Design review of a minibinder against a Tannerella hydrolase

An arginine on one of the target's helices stood out at this site, its long, charged side chain near a loop bearing a phenylalanine and two aspartates. The target was a hydrolase from Tannerella, or possibly one domain of it, and the binder was a helical minibinder of 63 residues.

Target sequence: MIIAVDFDGTIHDGQWPRIGEAMPGAREAINALRAEGHYIIIWTCREGRQQTEMVNWLLEKGIGFDRINDHQPDQVVAYGSDARKVYAHCYVDDKNVGGMLPWKDIAAWIRHRESAYRAAQEATDGKA

Starting binder sequence: MDLRAIMERLRRVVDAGNPRSRQELINRGEAIFKAMVPFLTEEQKREFRRFHRELIREFDAQR

Computed backbone of the complex, before any changes:
């Protein structure tokens, strides 16, 4: 799945513009999801120097990602659109209505959601 | 400078000896560059591309 992940308050616990400690389980969950074939887009309000600081921090902490503030290229081709809203199957943000789950529960939810998605696709493809 | 720091940290990914390290170097470098483009001067864009190509060449030379 394509997963859009906010940075501030979501991956780390610091107060903007400062970067704090990594959220418990964030590195492990993100890296495991990427290893399982999920596509991680960092979707952040940071720009300029503050975005550079974010990139340096993510690389230093060993937290993986596939895109920053941008669509997965295949989705641009498939939909013919480059809208400002990043396309994703799931959005992880501490500002979501209802708040944010612990990272281990987010990973479990995504894996469960993908299994349901695959089952629906296989049923459709099986009729071809 | 921040661009050099980014490139040095990407090098650590390459040094891990992971079979996917070349792909990670390419993809992460491109993702970072595209995100930074609106904030870079033309000289900084050329510098980033040069560093990124140099890292890829260094990875290939290890093989």
């Amino acid at each position: 799945m394509i997963i859009a992940v906010d940075f501030d308050g979501t991956i780390h616990d610091g107060q903007w513009p400062r970067i704090g400690e990594a959220m418990p389980g964030a590195r492990e969950a993100i890296n495991a999801l990427r290893a399982e074939g999920h596509y991680i887009i960092i979707w952040t309000c940071r720009e300029g120097r503050q975005q550079t600081e974010m990139v340096n921090w993510l690389l230093e902490k060993g937290i993986g990602f596939d895109r920053i503030n941008d669509h997965q290229p295949d989705q641009v081709v498939a939909y013919g659109s480059d809208a400002r809203k990043v396309y994703a199957h799931c959005y992880v943000d501490d500002k979501n209505v209802g708040g944010m789950l612990p990272w281990k529960d987010i990973a479990a939810w995504i894996r469960h959601r993908e299994s349901a998605y695959r089952a629906a696709q296989e049923a459709t493809d099986g009729k071809a | 400078m921040d661009l050099r720091a980014i490139m040095e940290r990407l090098r650590r990914v390459v040094d891990a000896g992971n079979p996917r390290s070349r792909q990670e170097l390419i993809n992460r470098g491109e993702a970072i560059f595209k995100a930074m483009v609106p904030f870079l001067t033309e000289e900084q864009k050329r510098e980033f591309r040069r560093f990124h190509r140099e890292l890829i060449r260094e990875f290939d030379a290890q093989r």

Every structure and every effect on binding described here came from a prediction model, with no laboratory measurement behind it. Each variant was made from, and compared with, the best design up to that point, called the parent sequence. Edits always refer to the binder.

Variant 1. I6->P in helix 1 and E30->A in helix 2 left a weaker predicted binder. Neither the start nor the variant could be placed reliably on the target, so no contacts explained the result. Proline tends to break helices, a plausible cause, but the edits were not separated. The start remained the parent sequence.

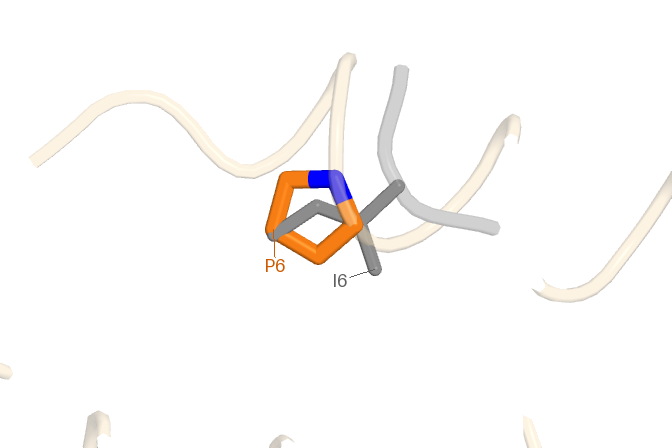
I6->P with the old binder laid onto the new pose, the old side chain gray and the new one orange; target residues, blue in close-ups, are too distant to appear here. The close-ups each come from a single predicted structure, whose polar contacts are dashed; some don't hold up in repeat predictions, and the text doesn't count them.

Variant 2. When the binder carried R28->M and A35->V, both in helix 2, its predicted affinity rose sharply. A well-defined pose emerged, with M28 against target R34 and F65, and V35 against target Q51, T52, V55 and I68. Replacing arginine probably removed repulsion from target R34 while giving F65 a nonpolar partner, although this variant could not divide the credit. Both edits were carried forward.

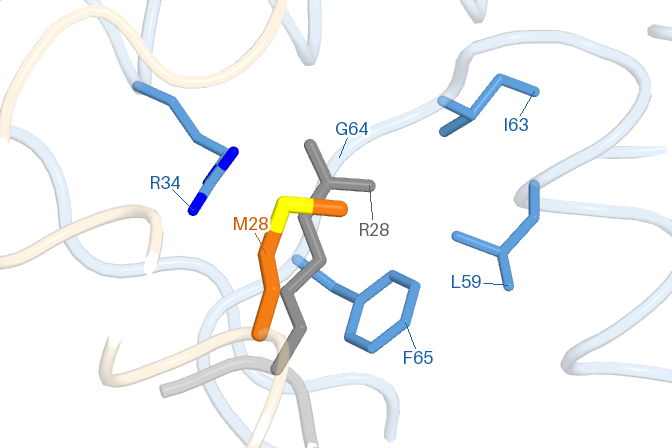
R28->M among target R34, L59, I63, G64 and F65.

Variant 3. For I6->Y with V35->D, the computed verdict was much weaker binding. In the parent sequence I6 had rested on target N56 and L59, and V35 on the patch around target V55 and I68; the variant had no dependable pose. Burying a carboxylate against those nonpolar residues was probably costly, and tyrosine may also have crowded helix 1. Neither edit was kept.

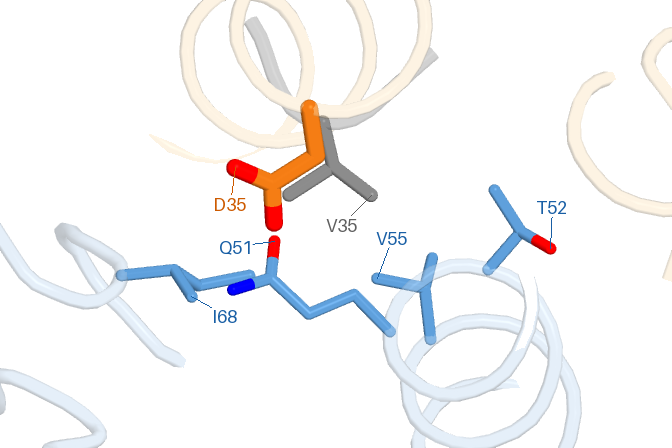
V35->D laid onto the earlier pose, with target Q51, T52, V55 and I68.

Variant 4. According to the model, M1->H likely had no effect on binding. The N-terminal methionine had only grazed target R49 and N56, and histidine brushed these and T52, while binder I6 lost its contact with target L59. So peripheral a residue seemed to contribute little either way. M1 stayed.

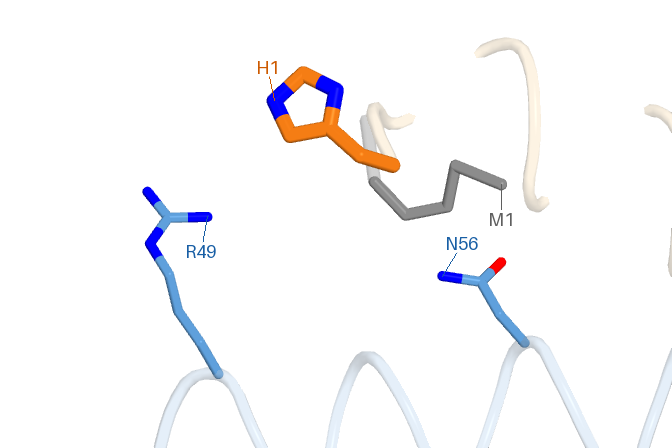
M1->H near target R49 and N56.

Variant 5. N18->L, in the loop after helix 1, and E24->M in helix 2 made a stronger predicted binder. N18 had hydrogen-bonded to target R34 and the backbone of G62, whereas leucine lay against target N31, G62 and G64. Position 24 kept both its packing and its own backbone's hydrogen bond with target R34. Glycines leave room for close approach, which may have suited leucine, but neither edit was isolated. Both entered the parent sequence.

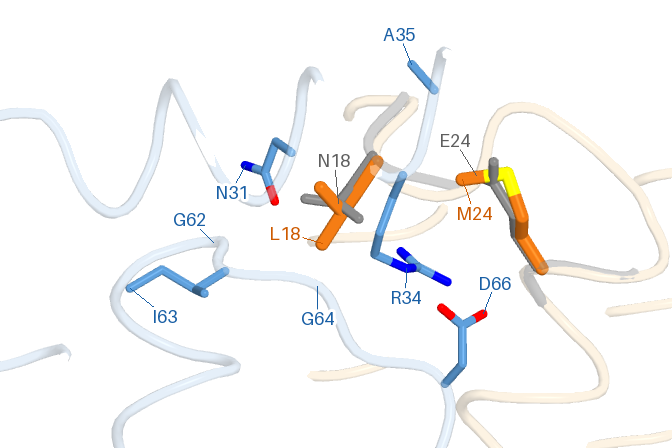
N18->L and E24->M with target N31, R34, G62, G64 and their neighbours.

Variant 6. With M24->Q alone, modelled affinity rose. Methionine had bonded to target R34 through the binder's backbone; glutamine instead hydrogen-bonded to the backbone of R34 and still lay against that residue. Binder R12 also gained a salt bridge with target E60. A neutral amide appeared well suited here, offering a polar bond along with packing. Q24 was kept.

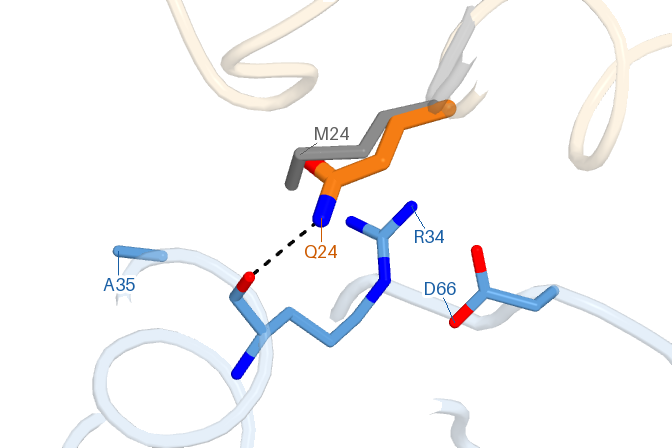
M24->Q beside target R34, A35 and D66.

Variant 7. The prediction for Q24->E with M28->E was greatly weakened binding. Both glutamates formed salt bridges with target R34, and E28 retained its packing while bonding to the backbone of target F65. However, Q24's bond to the target backbone disappeared, and binder L18 came away from target N31 and G64. The new charge pairs perhaps failed to repay the cost of stripping water from two nearby carboxylates. Both edits were dropped.

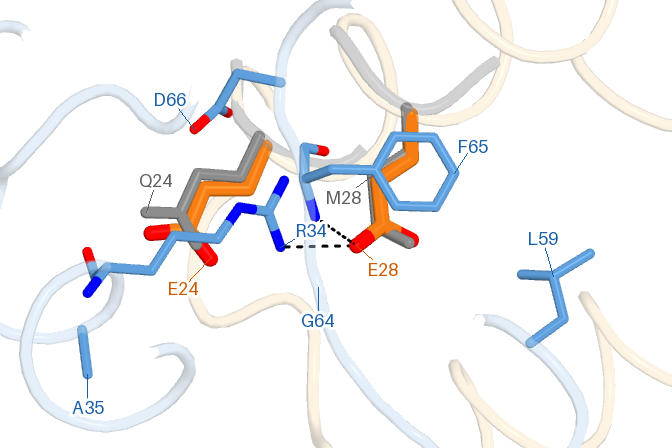
Q24->E and M28->E with target R34, F65 and surrounding residues.

Variant 8. By the model's account, V13->A in helix 1 with M28->R likely diminished binding severely. Alanine gave up valine's contact with target L59. R28 still reached target F65 but brought a positive charge close to target R34. The salt bridge from binder R12 was lost, as were the contacts of L18 with target G62 and A31 with target I68. Repulsion and lost packing could both have contributed, and the parent sequence stood.

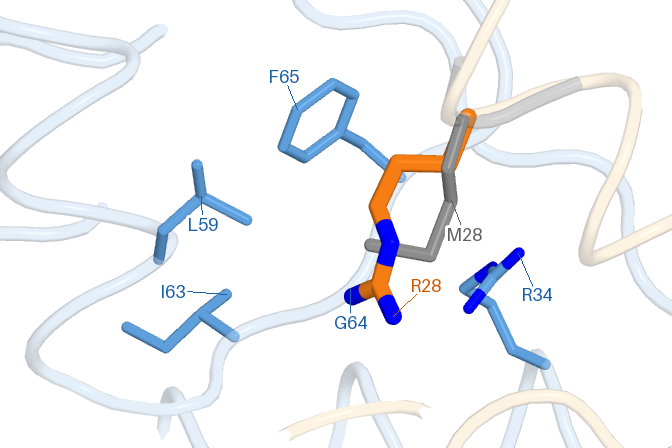
M28->R among target R34, L59, I63, G64 and F65.

Variant 9. I6->V and the loop edit R20->K left an about equally good binder in the prediction. The shorter valine only skimmed target N56 and L59, where isoleucine had packed, and lysine took over arginine's contact with target A35. Both positions seemed to tolerate conservative replacement. Neither edit was adopted.

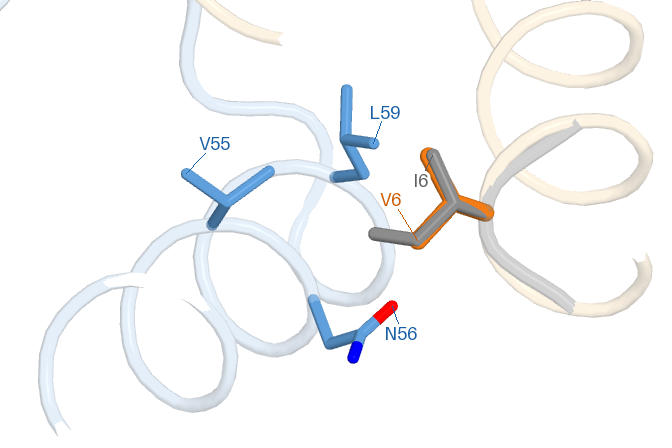
I6->V near target V55, N56 and L59.

Variant 10. When the binder carried F39->E in helix 2, its expected affinity held steady. The ring had lain against target G48, R49 and T52, which glutamate scarcely reached, and binder I6 lost contact with target L59. The aromatic packing apparently added little. F39 remained.

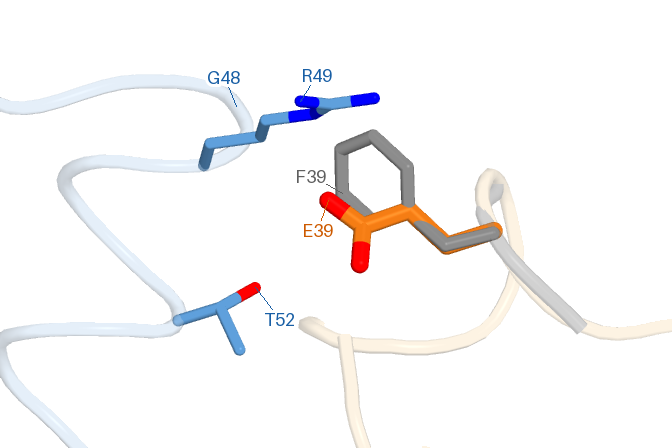
F39->E beside target G48, R49 and T52.

Variant 11. For A5->I in helix 1 with M36->I in helix 2, the computed call was improved binding. A5 had made no lasting contact and I5 grazed target N56, while position 36 brushed target T52 before and after. Elsewhere, binder R9 gained a hydrogen bond to the backbone of target N56, though I6 lost target L59 and R12 lost its salt bridge. The edited residues' contacts did not explain the gain; a small shift of helix 1 was one possibility. Both edits were carried forward.

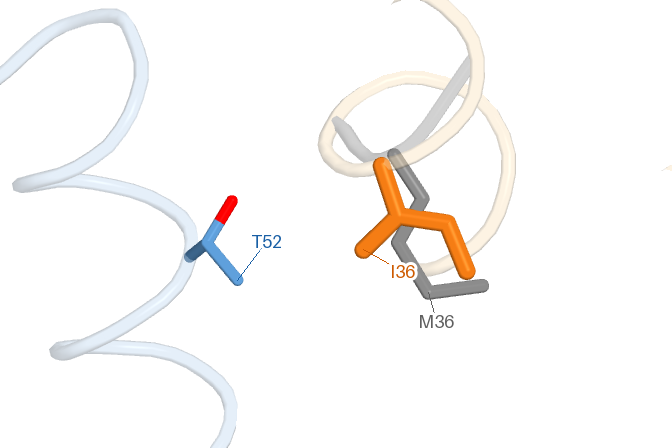
M36->I next to target T52.

Variant 12. The model suggested that R50->E likely made no difference to binding. Neither residue at this helix 3 position held a contact with the target, which probably explained why even a charge reversal was tolerated. The edit was not kept.

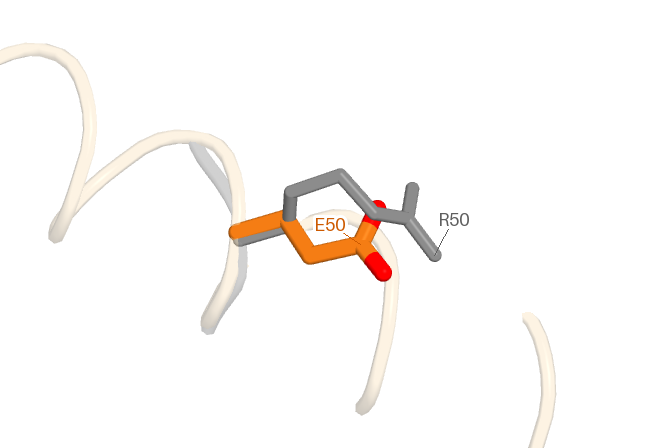
R50->E, with no target residue near enough to draw.

Variant 13. I5->V left the predicted binding about as strong as before. Valine, like isoleucine, made only glancing contact with target N56, so the extra carbon seemed dispensable. The parent sequence retained I5.

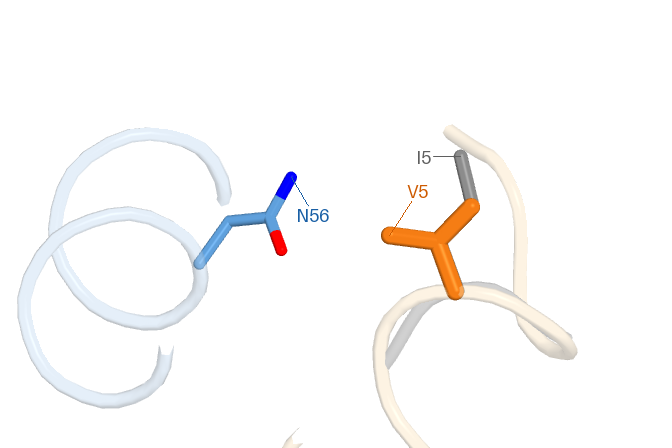
I5->V near target N56.

Variant 14. With V13->E and I36->H, computed affinity fell. Glutamate still lay against target L59, and histidine packed against target T52 and V55, more contact than isoleucine had made. Binder F39 gained target T52 as M1 lost it, and R9 lost a hydrogen bond to target N56. A charge beside leucine, or a polar ring wedged into the interface, could have been responsible. Both edits were discarded.

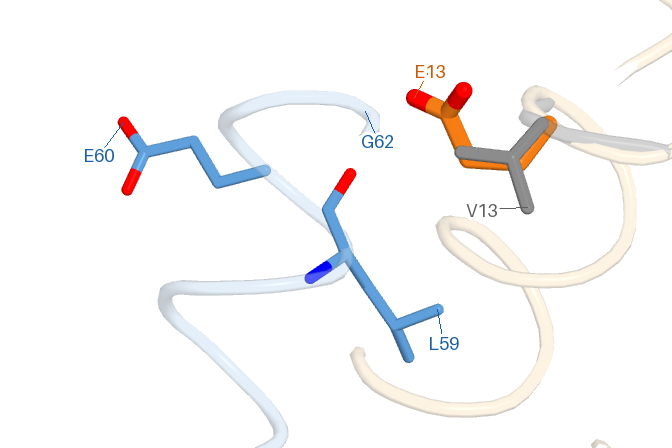
V13->E with target L59, E60 and G62.

Variant 15. The call on L10->M in helix 1 was no change in predicted binding. Methionine preserved leucine's contact with target L59, although binder M28 slipped off target R34. Either nonpolar side chain appeared adequate, and L10 stayed.

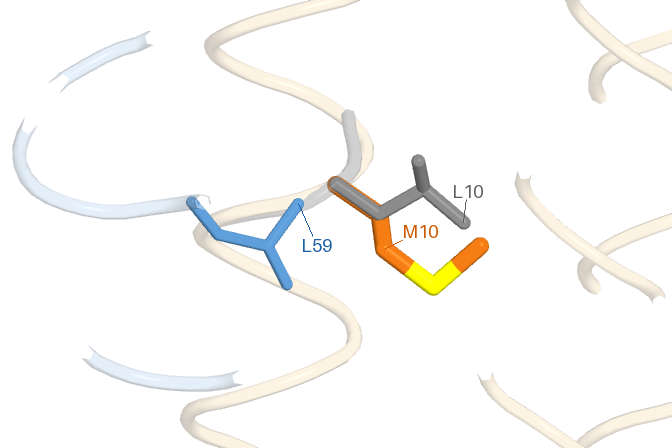
L10->M beside target L59.

Variant 16. Judging from the model, V35->A likely had no effect on binding. Valine had touched target Q51, V55 and I68, while alanine reached only Q51. The extra packing therefore seemed optional. This pointed to R28->M as the main source of the gain in variant 2, though the surrounding sequence had since changed. V35 was retained.

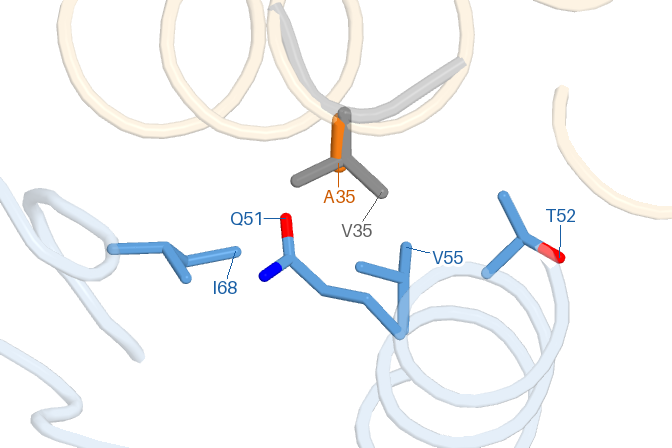
V35->A with target Q51, T52, V55 and I68.

Variant 17. M28->R and V35->K left a far weaker predicted binder. M28 had covered target R34 and F65, and V35 target Q51, V55 and I68, but the variant could not be positioned with confidence. Arginine presumably restored the repulsion from target R34, and lysine would have put a charge on a largely nonpolar patch. Neither edit survived.

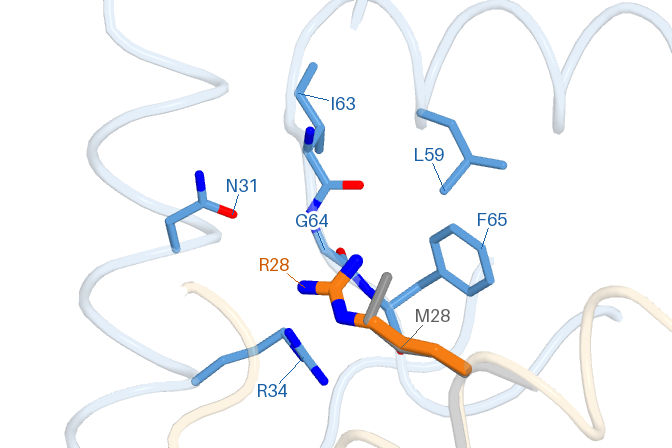
M28->R laid onto the earlier pose, with target N31, R34, L59, F65 and their neighbours.

Variant 18. When the binder carried R9->I in helix 1 and Q24->I, its modelled affinity dropped steeply. R9 had hydrogen-bonded to both the side chain and backbone of target N56 and lain along L59 and E60, while Q24 had bonded to the backbone of target R34. Isoleucine side chains can make none of these bonds, which may be why no reliable pose remained. Each edit's share was unknown, and both were rejected.

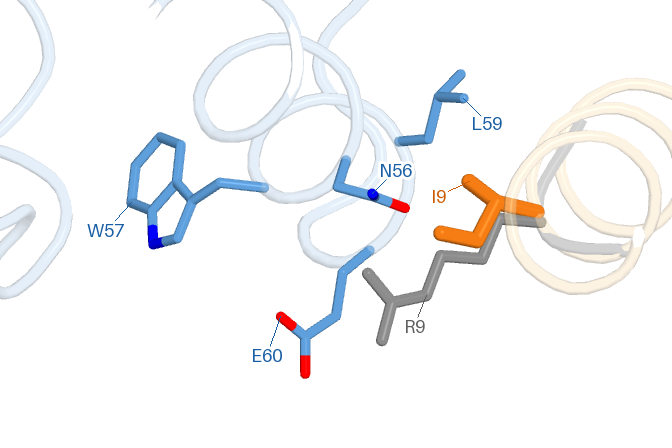
R9->I laid onto the earlier pose, with target N56, W57, L59 and E60.

Variant 19. For I5->F with R20->M, the prediction was weakened binding. Phenylalanine lost the light touch on target N56, and methionine left target A35 and merely grazed R34. Binder R9 lost both hydrogen bonds to target N56, and target G64 passed from binder L18 to M28. The backbone of Q24 gained a bond to target R34, apparently too little to compensate. The edits were not separated, and neither was kept.

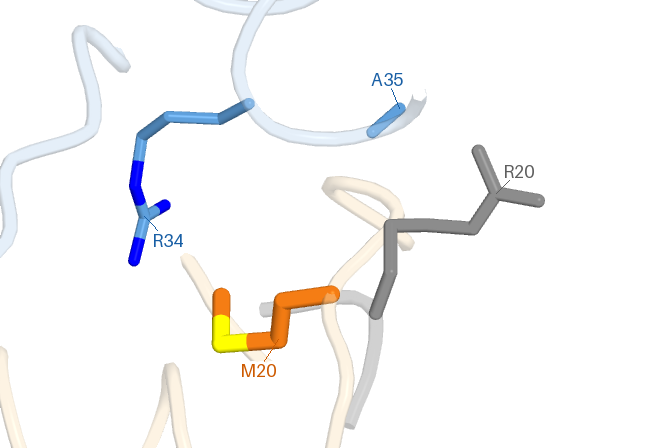
R20->M near target R34 and A35.

The best design overall was variant 11, which differed from the start by A5->I, N18->L, E24->Q, R28->M, A35->V and M36->I. It was predicted to bind far better than the start, with a confidently modelled interface.

Final binder sequence: MDLRIIMERLRRVVDAGLPRSRQQLINMGEAIFKVIVPFLTEEQKREFRRFHRELIREFDAQR

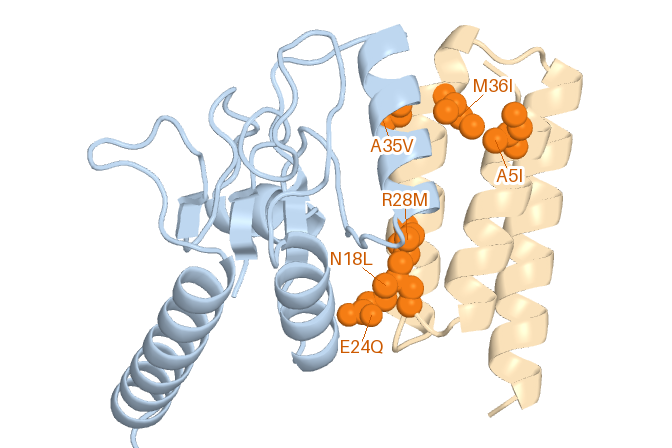
The whole final complex, with the target pale blue, the binder pale orange and the side chains that differ from the start as orange spheres.

Around target R34, the predictions favored uncharged binder residues: methionine at 28, reaching target F65, and glutamine at 24, bonding to the target backbone. Glutamine gave the only gain traced to a single edit. Leucine at 18, against target N31, G62 and G64, came in as half of a favored pair. Along target N56 and L59, the preferred design had a hydrogen-bonding arginine at binder position 9 and nonpolar side chains at 6, 10 and 13. Isoleucines at 5 and 36 helped as a pair, and a small nonpolar residue sufficed at 35.

Four other binder residues formed part of the interface but were never varied: N27 bonded to target D66, K34 paired with target D70, A31 sat against target F65, R67 and I68, and I32 against target V55, L59 and F65. Binder positions 1, 39 and 50 each tolerated the one replacement tried.

The predictions disfavored every variant that put a charge of either sign at binder position 28 or 35, even when salt bridges formed. They also disfavored those with proline or tyrosine at 6, isoleucines at 9 and 24, glutamate at 13 with histidine at 36, or phenylalanine at 5 with methionine at 20. All these cautions rested on paired edits, and the best supported was to keep charge out of position 28.